# Varying a nanobody against a Mediator subunit 18-like protein

The target was a protein from Protostomia annotated as mediator of RNA polymerase II transcription subunit 18-like, possibly a single domain of it. The site combined a charged helix, strands bearing hydrophobic side chains, and the surrounding loops.

Target sequence: MMSEFWNTAITAQVIPFQEWLMQGSVMNQQRETLKHRLEGLCDNTENGDETFVDHEMVYSLRNGDNSVTLHVRTALDHPDMPWHLRYVGSDMNKVDNIIVRSYIEAAVSKNISKFLTDMGFSLDYEYVAKGFLFRRGKMKVTVSTIFKMTLPGSTDLHNLEQVSGSHLVELSVMTSKTEQIEQDMKNFAEQLKPLVSLEKLDHRLLAN

Starting nanobody: EVQLVESGGGLVQAGGSLRLSCVASGITIEDDWIAWYRQPPGNERDWVATIFARSKFYADSVKGRFTVSRDNAKNTLYLQMNSLEPEDTATYYCWDTDNKIWGQGTLVTVSS

Co-folded model of the target and the binder:
């Protein structure tokens, strides 16, 4: 029901949010070079990088043959900012190397975790993502290090373990308009080669 | 070989100051998520301060007295400790979250 509601709203163009996404990875040694390349390609200035440290909590609710997945995100580096609840739909793009999916996000209170649990959601997994964010026009690029918790629910630094020796690179656009997005993303992705190859699905990243 | 080596500990009177250093070798710490921890005698290790990029965070017990900083040219993390109290007596460790590495520690003793 909940995923059908979101899919129906997106199909009717009532909610103007789609996420267009390409993904790849880089190893530690290439991260600095990629960051420098992005500083040159993006709107960010030499005043320093936009950074984030996010705790991501992934909840699911099984409803018959379907499941609904919701993401709860909080910024560990900005604890007085609101939490965020995200719905991310299934990939609607069958032909290209770009994921296109419905995307709905709302600012929520810290009570959201209790609310979801009371509604019957369970926590599937959680992680901490630390990284840098770059912007060019409508495009956003993040370079993230992903940490798992060695003690469930703990974000203390010594209870975090990097899940791999690689870093996640994501190129995304949030938009209601579809023209030119594909070509702009592909052109930008080409400018990052050979440092990173962005594609629809990276099997190494899915092992997270 | 990847190492973190702390230095600058010692004996100091209450109200005094010390500056601790954590020198990294075999890795570059500029973009790493690095922290200071301390372990009081007979107790568990407590978080003290964290630095990532330009963001700095402090435990409530040290806010306003301690300052964390980084010198990227020297690949070194610092902890400036002012207005020291006997309760600050501990072995101080640096921790690199990205590489999951502890230093060996440096002892700070604050006498009253």
């Amino acid at each position: 029901m909940m995923s059908e509601f979101w899919n129906t709203a997106i199909t009717a163009q009532v909610i103007p949010f789609q996420e267009w996404l390409m993904q790849g990875s880089v190893m530690n040694q290439q991260r600095e070079t990629l960051k420098h390349r992005l500083e040159g390609l993006c709107d960010n200035t030499e005043n320093g990088d936009e950074t984030f440290v996010d705790h991501e909590m992934v909840y699911s609710l099984r409803n018959g043959d379907n499941s609904v997945t919701l993401h709860v995100r909080t910024a560990l580096d900005h604890p007085d900012m609101p939490w965020h609840l995200r719905y991310v739909g299934s990939d609607m793009n069958k032909v290209d190397n770009i994921i296109v999916r419905s995307y709905i996000e709302a600012a929520v209170s810290k009570n959201i975790s209790k609310f979801l649990t009371d509604m019957g959601f369970s926590l599937d997994y959680e992680y901490v993502a630390k990284g840098f964010l770059f912007r060019r026009g409508k495009m956003k690029v993040t370079v993230s290090t992903i940490f798992k918790m060695t003690l469930p629910g703990s974000t203390d630094l010594h209870n975090l373990e990097q899940v791999s020796g690689s870093h996640l690179v994501e190129l995304s656009v949030m938009t209601s308009k579809t023209e030119q997005i594909e070509q702009d993303m592909k052109n930008f992705a080409e400018q990052l080669k050979p440092l990173v190859s962005l594609e629809k699905l990276d099997h190494r990243l899915l092992a997270n | 070989e990847v190492q973190l080596v702390e230095s600058g500990g010692g004996l100091v009177q209450a109200g005094g100051s010390l500056r601790l250093s954590c020198v990294a070798s075999g890795i570059t710490i500029e973009d790493d998520w690095i922290a200071w921890y301390r372990q009081p005698p007979g107790n568990e290790r407590d978080w003290v301060a964290t630095i990532f990029a330009r963001s700095k965070f402090y435990a409530d017990s040290v806010k306003g007295r301690f300052t964390v900083s980084r010198d990227n040219a020297k690949n070194t993390l610092y902890l400036q400790m002012n207005s020291l109290e006997p309760e600050d007596t501990a072995t101080y460790y640096c921790w690199d979250t990205d590489n999951k590495i502890w230093g060996q520690g440096t002892l700070v003793t604050v006498s009253s």

All structures and binding effects described here were computed, not measured. Numbering runs sequentially along each chain rather than following an antibody scheme. Every replacement was in the nanobody, and each variant was built on and compared with the baseline, the best design up to that point.

## p.Ala53Leu + p.Arg54Ile + p.Asp98Ser + p.Lys100Asn

This variant was far less likely to bind, by the model, and had no reliable pose. In CDR2, Ala53 had grazed target Thr51, and Arg54 had hydrogen-bonded to the target backbone at Asn47 and Asp49. In CDR3, Asp98 and Lys100 had formed salt bridges with target Lys130 and Glu161. Removing these polar links may have contributed, but no single replacement could be blamed.

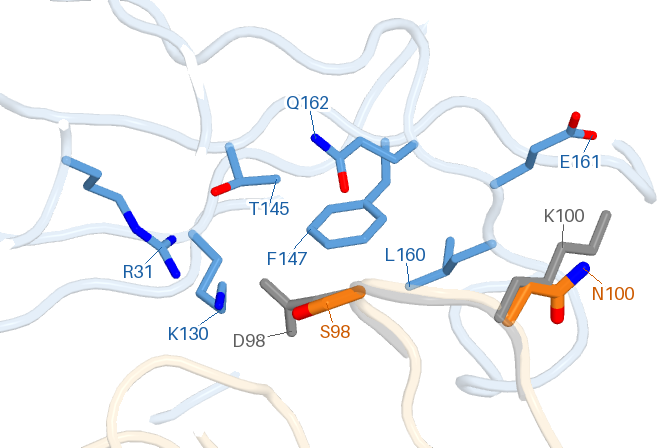
Replacements p.Asp98Ser + p.Lys100Asn, overlaid on the earlier pose near target Lys130 and Glu161, with old side chains gray, new ones orange and target residues blue. The close-ups each come from a single predicted structure, whose polar contacts are dashed; the discussion ignores those that don't recur across predictions.

## p.Asp32Asn

Predicted binding was greatly reduced, and the model could not place the nanobody with confidence. Asp32 in CDR1 had formed a salt bridge with Arg31 on the target helix. Asparagine has nearly the same shape but is neutral, so the charge itself probably mattered.

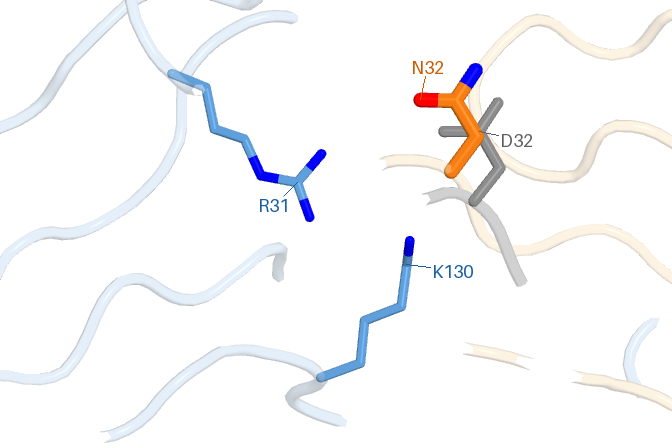
Replacement p.Asp32Asn beside target Arg31 and Lys130.

## p.Asp31Thr

Predicted affinity fell sharply, again without a dependable pose. Asp31 in CDR1 had paired with target Lys35, rested against Phe132 and made a backbone hydrogen bond to Lys130. Although it lay near the target's like-charged Glu32, its salt bridge apparently outweighed that repulsion.

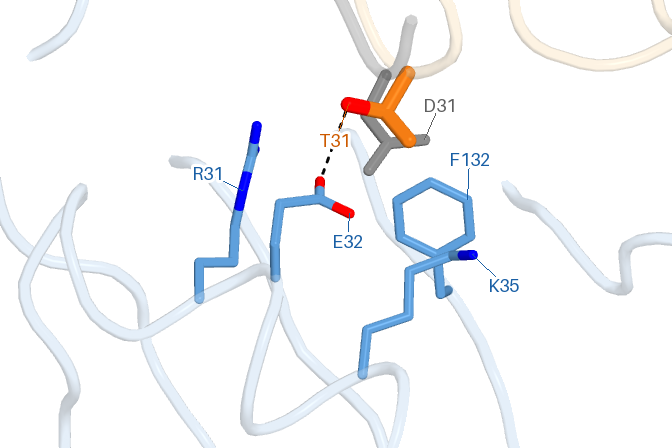
Replacement p.Asp31Thr near target Arg31, Glu32, Lys35 and Phe132.

## p.Asp31Leu + p.Thr97Ser

This pair was predicted to weaken binding severely and left the pose uncertain. Leucine could not supply the charge that had engaged target Lys35. Serine lacked the methyl group of CDR3's Thr97, which had nestled against target Phe147 and Leu160. Either loss could have contributed.

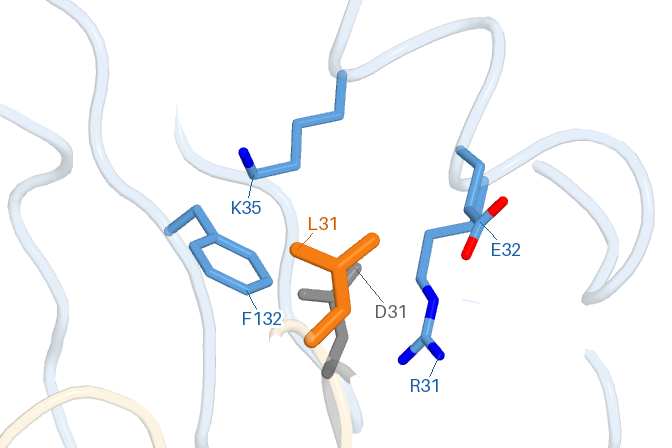
Replacement p.Asp31Leu with target Glu32, Lys35 and Phe132.

## p.Lys100His

Predicted binding improved, and this variant became the baseline. Lys100 had lain against target Glu161 and formed a salt bridge with it, whereas histidine hydrogen-bonded to the backbone of target Leu160. The salt bridge was evidently dispensable, perhaps because exposed charge pairs gain little over contact with water.

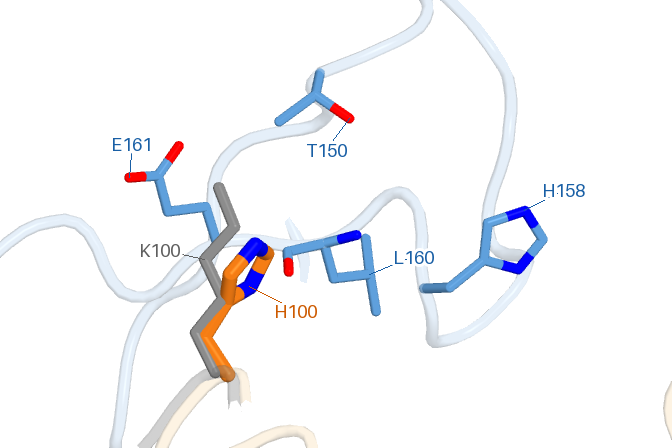
Replacement p.Lys100His near target His158, Leu160 and Glu161.

## p.Ala53Gly + p.Phe57Met

These CDR2 replacements were expected to enhance affinity greatly, and both were carried forward. Gly53 retained only a faint contact with target Thr51, while Met57 kept the contact with target Asp77 and also reached Pro79. Elsewhere, nanobody Asp31 settled against target Lys35, and framework Tyr37 against target Asp156. Flexible methionine may have fitted the loop better than a rigid ring, though its effect was not isolated.

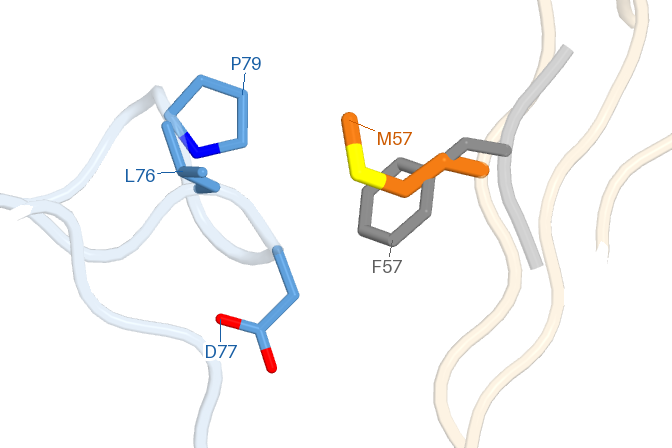
Replacement p.Phe57Met beside target Leu76, Asp77 and Pro79.

## p.Met57His

Predicted affinity fell, so methionine stayed. Histidine still touched target Asp77 and added a hydrogen bond to its backbone, but lost Pro79. Nanobody Asp31 also stopped packing against target Lys35. The new polar contact apparently did not make up for the poorer fit.

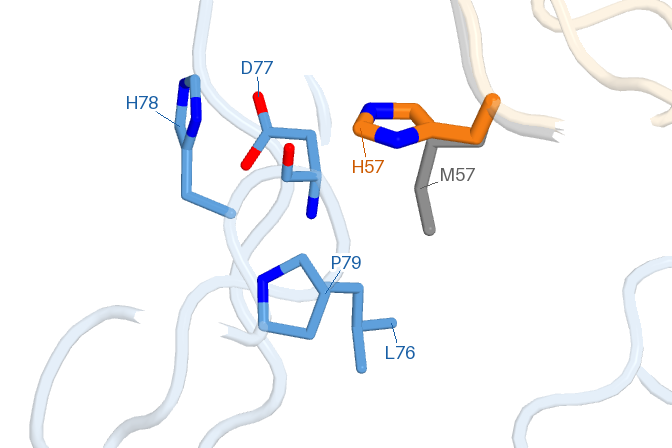
Replacement p.Met57His along the target loop from Leu76 to Pro79.

## p.Trp33Leu + p.Ile34Val + p.Gly53Ala + p.Trp95Phe

This variant was more likely to bind, by the model, and became the baseline. Leu33 in CDR1 kept tryptophan's contacts with target Val53, Lys130 and Phe147 but gave up Val128, Leu157 and Leu160. Position 34 had no lasting target contact with either residue, and Ala53 restored packing against target Thr51. Phe95 in CDR3 stayed against target Leu157 and His158, without tryptophan's hydrogen bond to the Leu157 backbone.

Nanobody Thr97, Asp98 and His100 gained packing with target Leu157, Phe147 and His158, respectively, although Met57 lost target Pro79. Smaller side chains may have let CDR3 sit closer, but the gain belonged to the whole set.

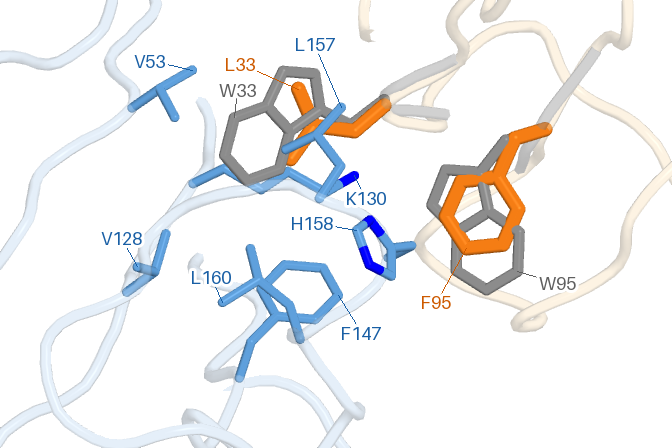
Replacements p.Trp33Leu + p.Trp95Phe among target Val53, Lys130, Phe147, Leu157 and His158.

## p.Phe52Ile + p.Phe95Trp

Predicted binding was much reduced. Phe52 in CDR2 had covered target Thr51, Val53, Lys130, Gly131 and Phe132; isoleucine kept only Val53 and picked up Asp77. Trp95 regained its hydrogen bond to the target Leu157 backbone. Since earlier baselines had accommodated that tryptophan, losing the broad ring at position 52 was the likelier cause.

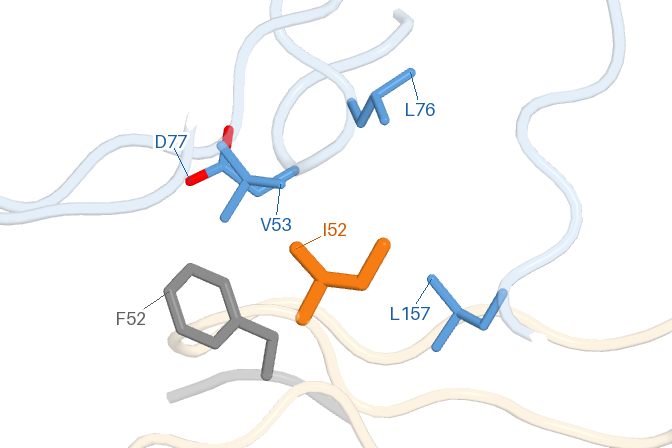
Replacement p.Phe52Ile near target Val53 and Asp77, with the old nanobody overlaid on the new pose.

## p.Ser55Gly + p.Phe95Lys

The model made this variant much less likely to bind, and its pose shifted. Ser55 in CDR2 had only brushed target Thr51 and Asp77, whereas Phe95 had pressed against Leu157 and His158. Neither new residue held a steady contact, and nanobody Tyr37 lost its hydrogen bonds to that loop's backbone. A charged lysine probably suited the leucine surface poorly.

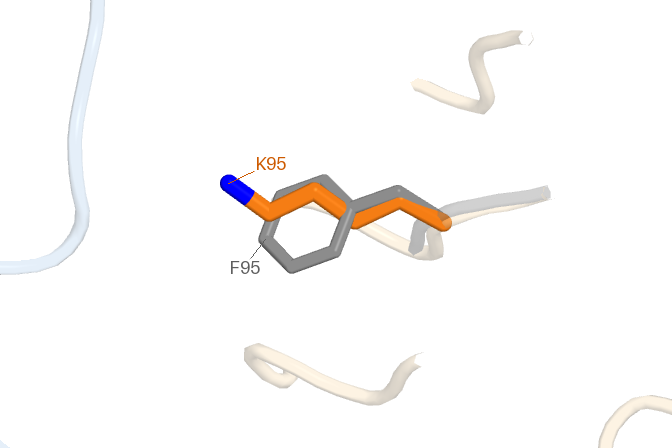
Replacement p.Phe95Lys, with the old nanobody overlaid on the new pose and no target residue near enough to draw.

## p.Asp31Ile + p.Asp98Asn

Predicted affinity dropped steeply, and no convincing pose emerged. The aspartates had formed salt bridges with target Lys35 and Lys130, and both new residues were neutral. The result fitted a preference for acidic partners here, without separating the two effects.

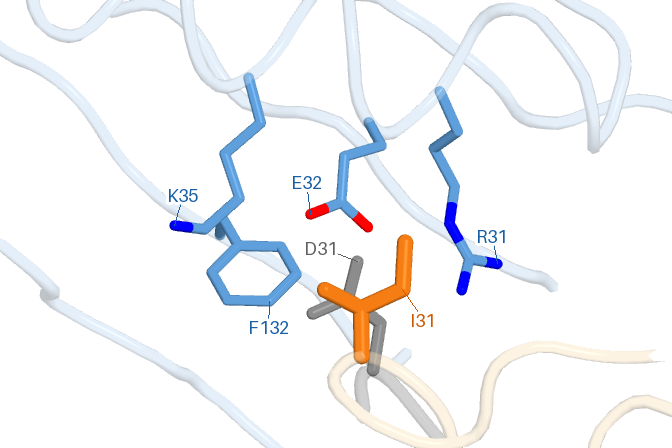
Replacement p.Asp31Ile near target Arg31, Lys35 and Phe132.

## p.Arg54Leu

This replacement was predicted to weaken binding. Arg54 had lain against target Asn47 and hydrogen-bonded to its backbone, while leucine scarcely reached it. That polar loop seemed to favor a long side chain able to donate hydrogen bonds.

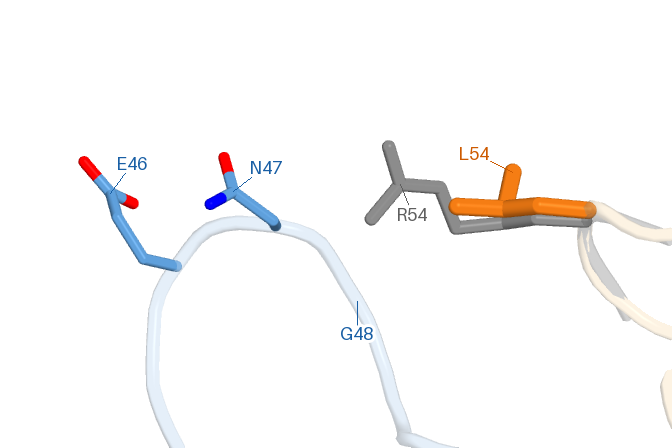
Replacement p.Arg54Leu beside target Glu46, Asn47 and Gly48.

## p.Ala53Gly + p.His100Lys

Predicted binding was essentially unchanged, and the baseline was kept. Gly53 loosened the contact with target Thr51, but nanobody Phe52 gained a backbone hydrogen bond to it. Lys100 hydrogen-bonded to the target backbone at both His158 and Leu160, where histidine had packed against the former and bonded to the latter. Lysine now reached the backbone rather than target Glu161, which may explain why histidine's earlier advantage was not apparent.

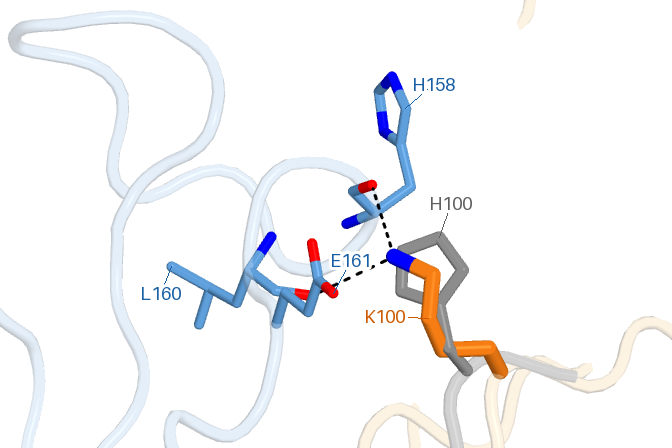
Replacement p.His100Lys near target His158, Leu160 and Glu161.

## p.Phe52Ser + p.Arg54Gln + p.Thr97Asp + p.Asp98Arg

This set was expected to reduce affinity drastically and yielded no trustworthy pose. It removed the Phe52 ring and shortened the side chain that had reached target Asn47. It also introduced an acid where Thr97 had met target Phe147, Leu157 and Leu160, and reversed the charge facing target Lys130. Any of these could have been costly.

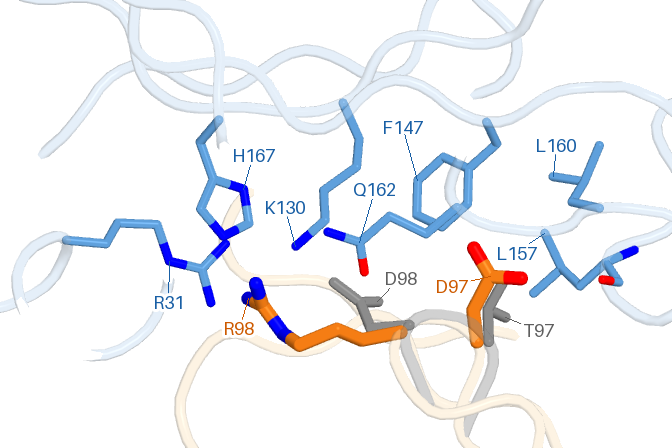
Replacements p.Thr97Asp + p.Asp98Arg, overlaid on the earlier pose near target Lys130, Phe147, Leu157 and Leu160.

## p.Phe52Ser + p.Ser55Gly + p.Thr97Pro + p.Asp98Tyr

Predicted binding was far weaker, with the pose unresolved. Phe52's broad packing surface and Asp98's charge opposite target Lys130 were both removed. Proline may also have distorted CDR3, and glycine loosened CDR2, but their individual effects were unknown.

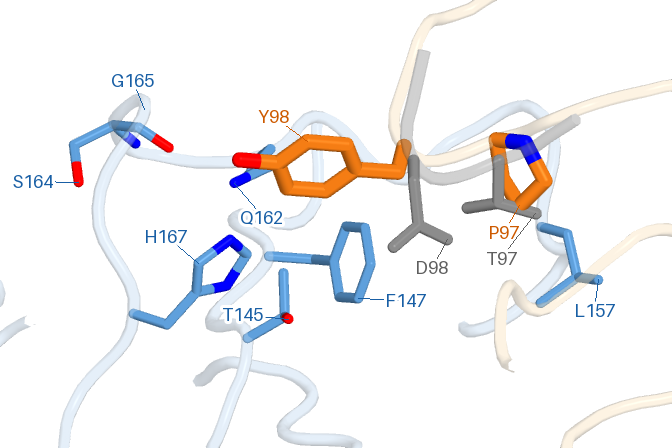
Replacements p.Thr97Pro + p.Asp98Tyr, overlaid on the earlier pose near target Thr145, Phe147 and Leu157.

## p.Met57Asn + p.Thr97Tyr

Predicted affinity fell a long way. Asn57 lost methionine's contact with target Asp77 and merely skimmed Leu76 and Leu157. Tyr97 left threonine's hydrophobic patch to pack against target His158 and bond to its backbone, while nanobody Phe95 lost both target Leu157 and His158. Tyrosine may have been too bulky for the space.

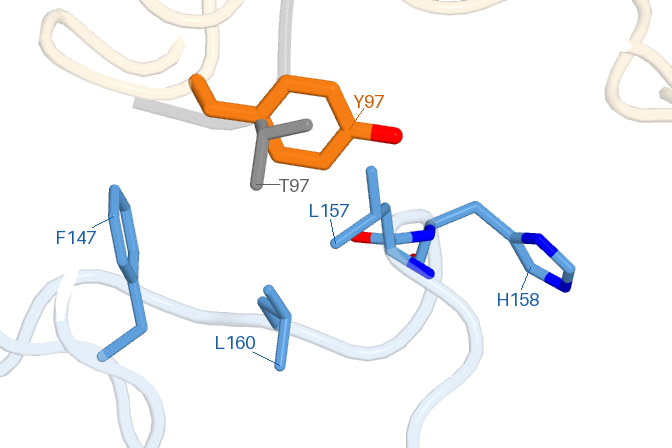
Replacement p.Thr97Tyr among target Phe147, Leu157, His158 and Leu160.

## p.Asp31Leu + p.Thr97Ile

Predicted binding was reduced. Leu31 packed against target Arg31, Glu32, Lys35 and Phe132 and kept the backbone hydrogen bond to Lys130, but could not form the salt bridge. Ile97 preserved threonine's contacts, although nanobody Tyr37 and Phe95 lost their hold on target Leu157. Unlike the earlier Leu31 variant, this one retained a pose, yet added packing apparently did not compensate for these losses.

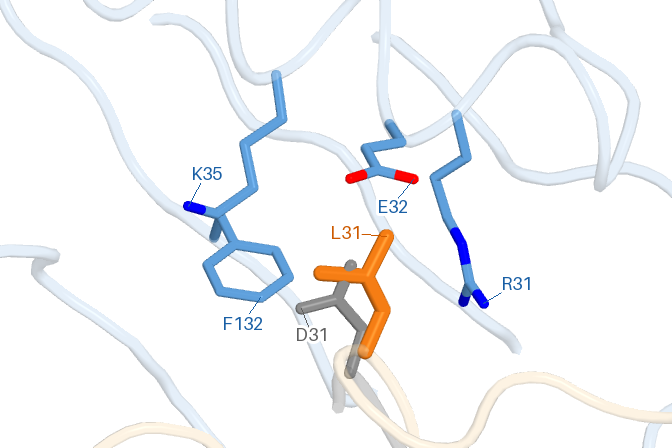
Replacement p.Asp31Leu against target Arg31, Glu32, Lys35 and Phe132.

## The resulting design

The best design carried p.Trp33Leu + p.Ile34Val + p.Phe57Met + p.Trp95Phe + p.Lys100His. It had a confidently modelled interface and was predicted to bind far better than the starting nanobody.

Final nanobody: EVQLVESGGGLVQAGGSLRLSCVASGITIEDDLVAWYRQPPGNERDWVATIFARSKMYADSVKGRFTVSRDNAKNTLYLQMNSLEPEDTATYYCFDTDNHIWGQGTLVTVSS

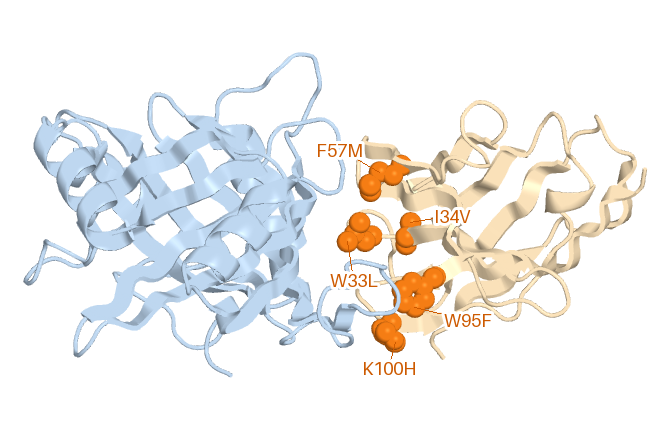
The final complex, with the target pale blue, the nanobody pale orange and side chains differing from the start as orange spheres.

## What the predictions favored

The predictions favored acidic residues opposite the target's positive charges: Asp31 for Lys35, Asp32 for Arg31 and, on less direct evidence, Asp98 for Lys130.

On the target's strands, they favored aromatic Phe52 over the Val53 and Phe132 surface, with Leu33 alongside. Around target Phe147, Leu157 and Leu160, they favored compact Thr97 and an aromatic residue at 95, with framework Tyr37 bonding to the loop backbone. At the edges, they favored Arg54 reaching target Asn47, flexible Met57 against target Asp77, and a residue at 100 able to hydrogen-bond to the target Leu160 backbone.

The changes to avoid were neutralizing the aspartates, removing the ring at 52, making 54 hydrophobic or 57 polar, and probably placing charge at 95 or charge or bulk at 97.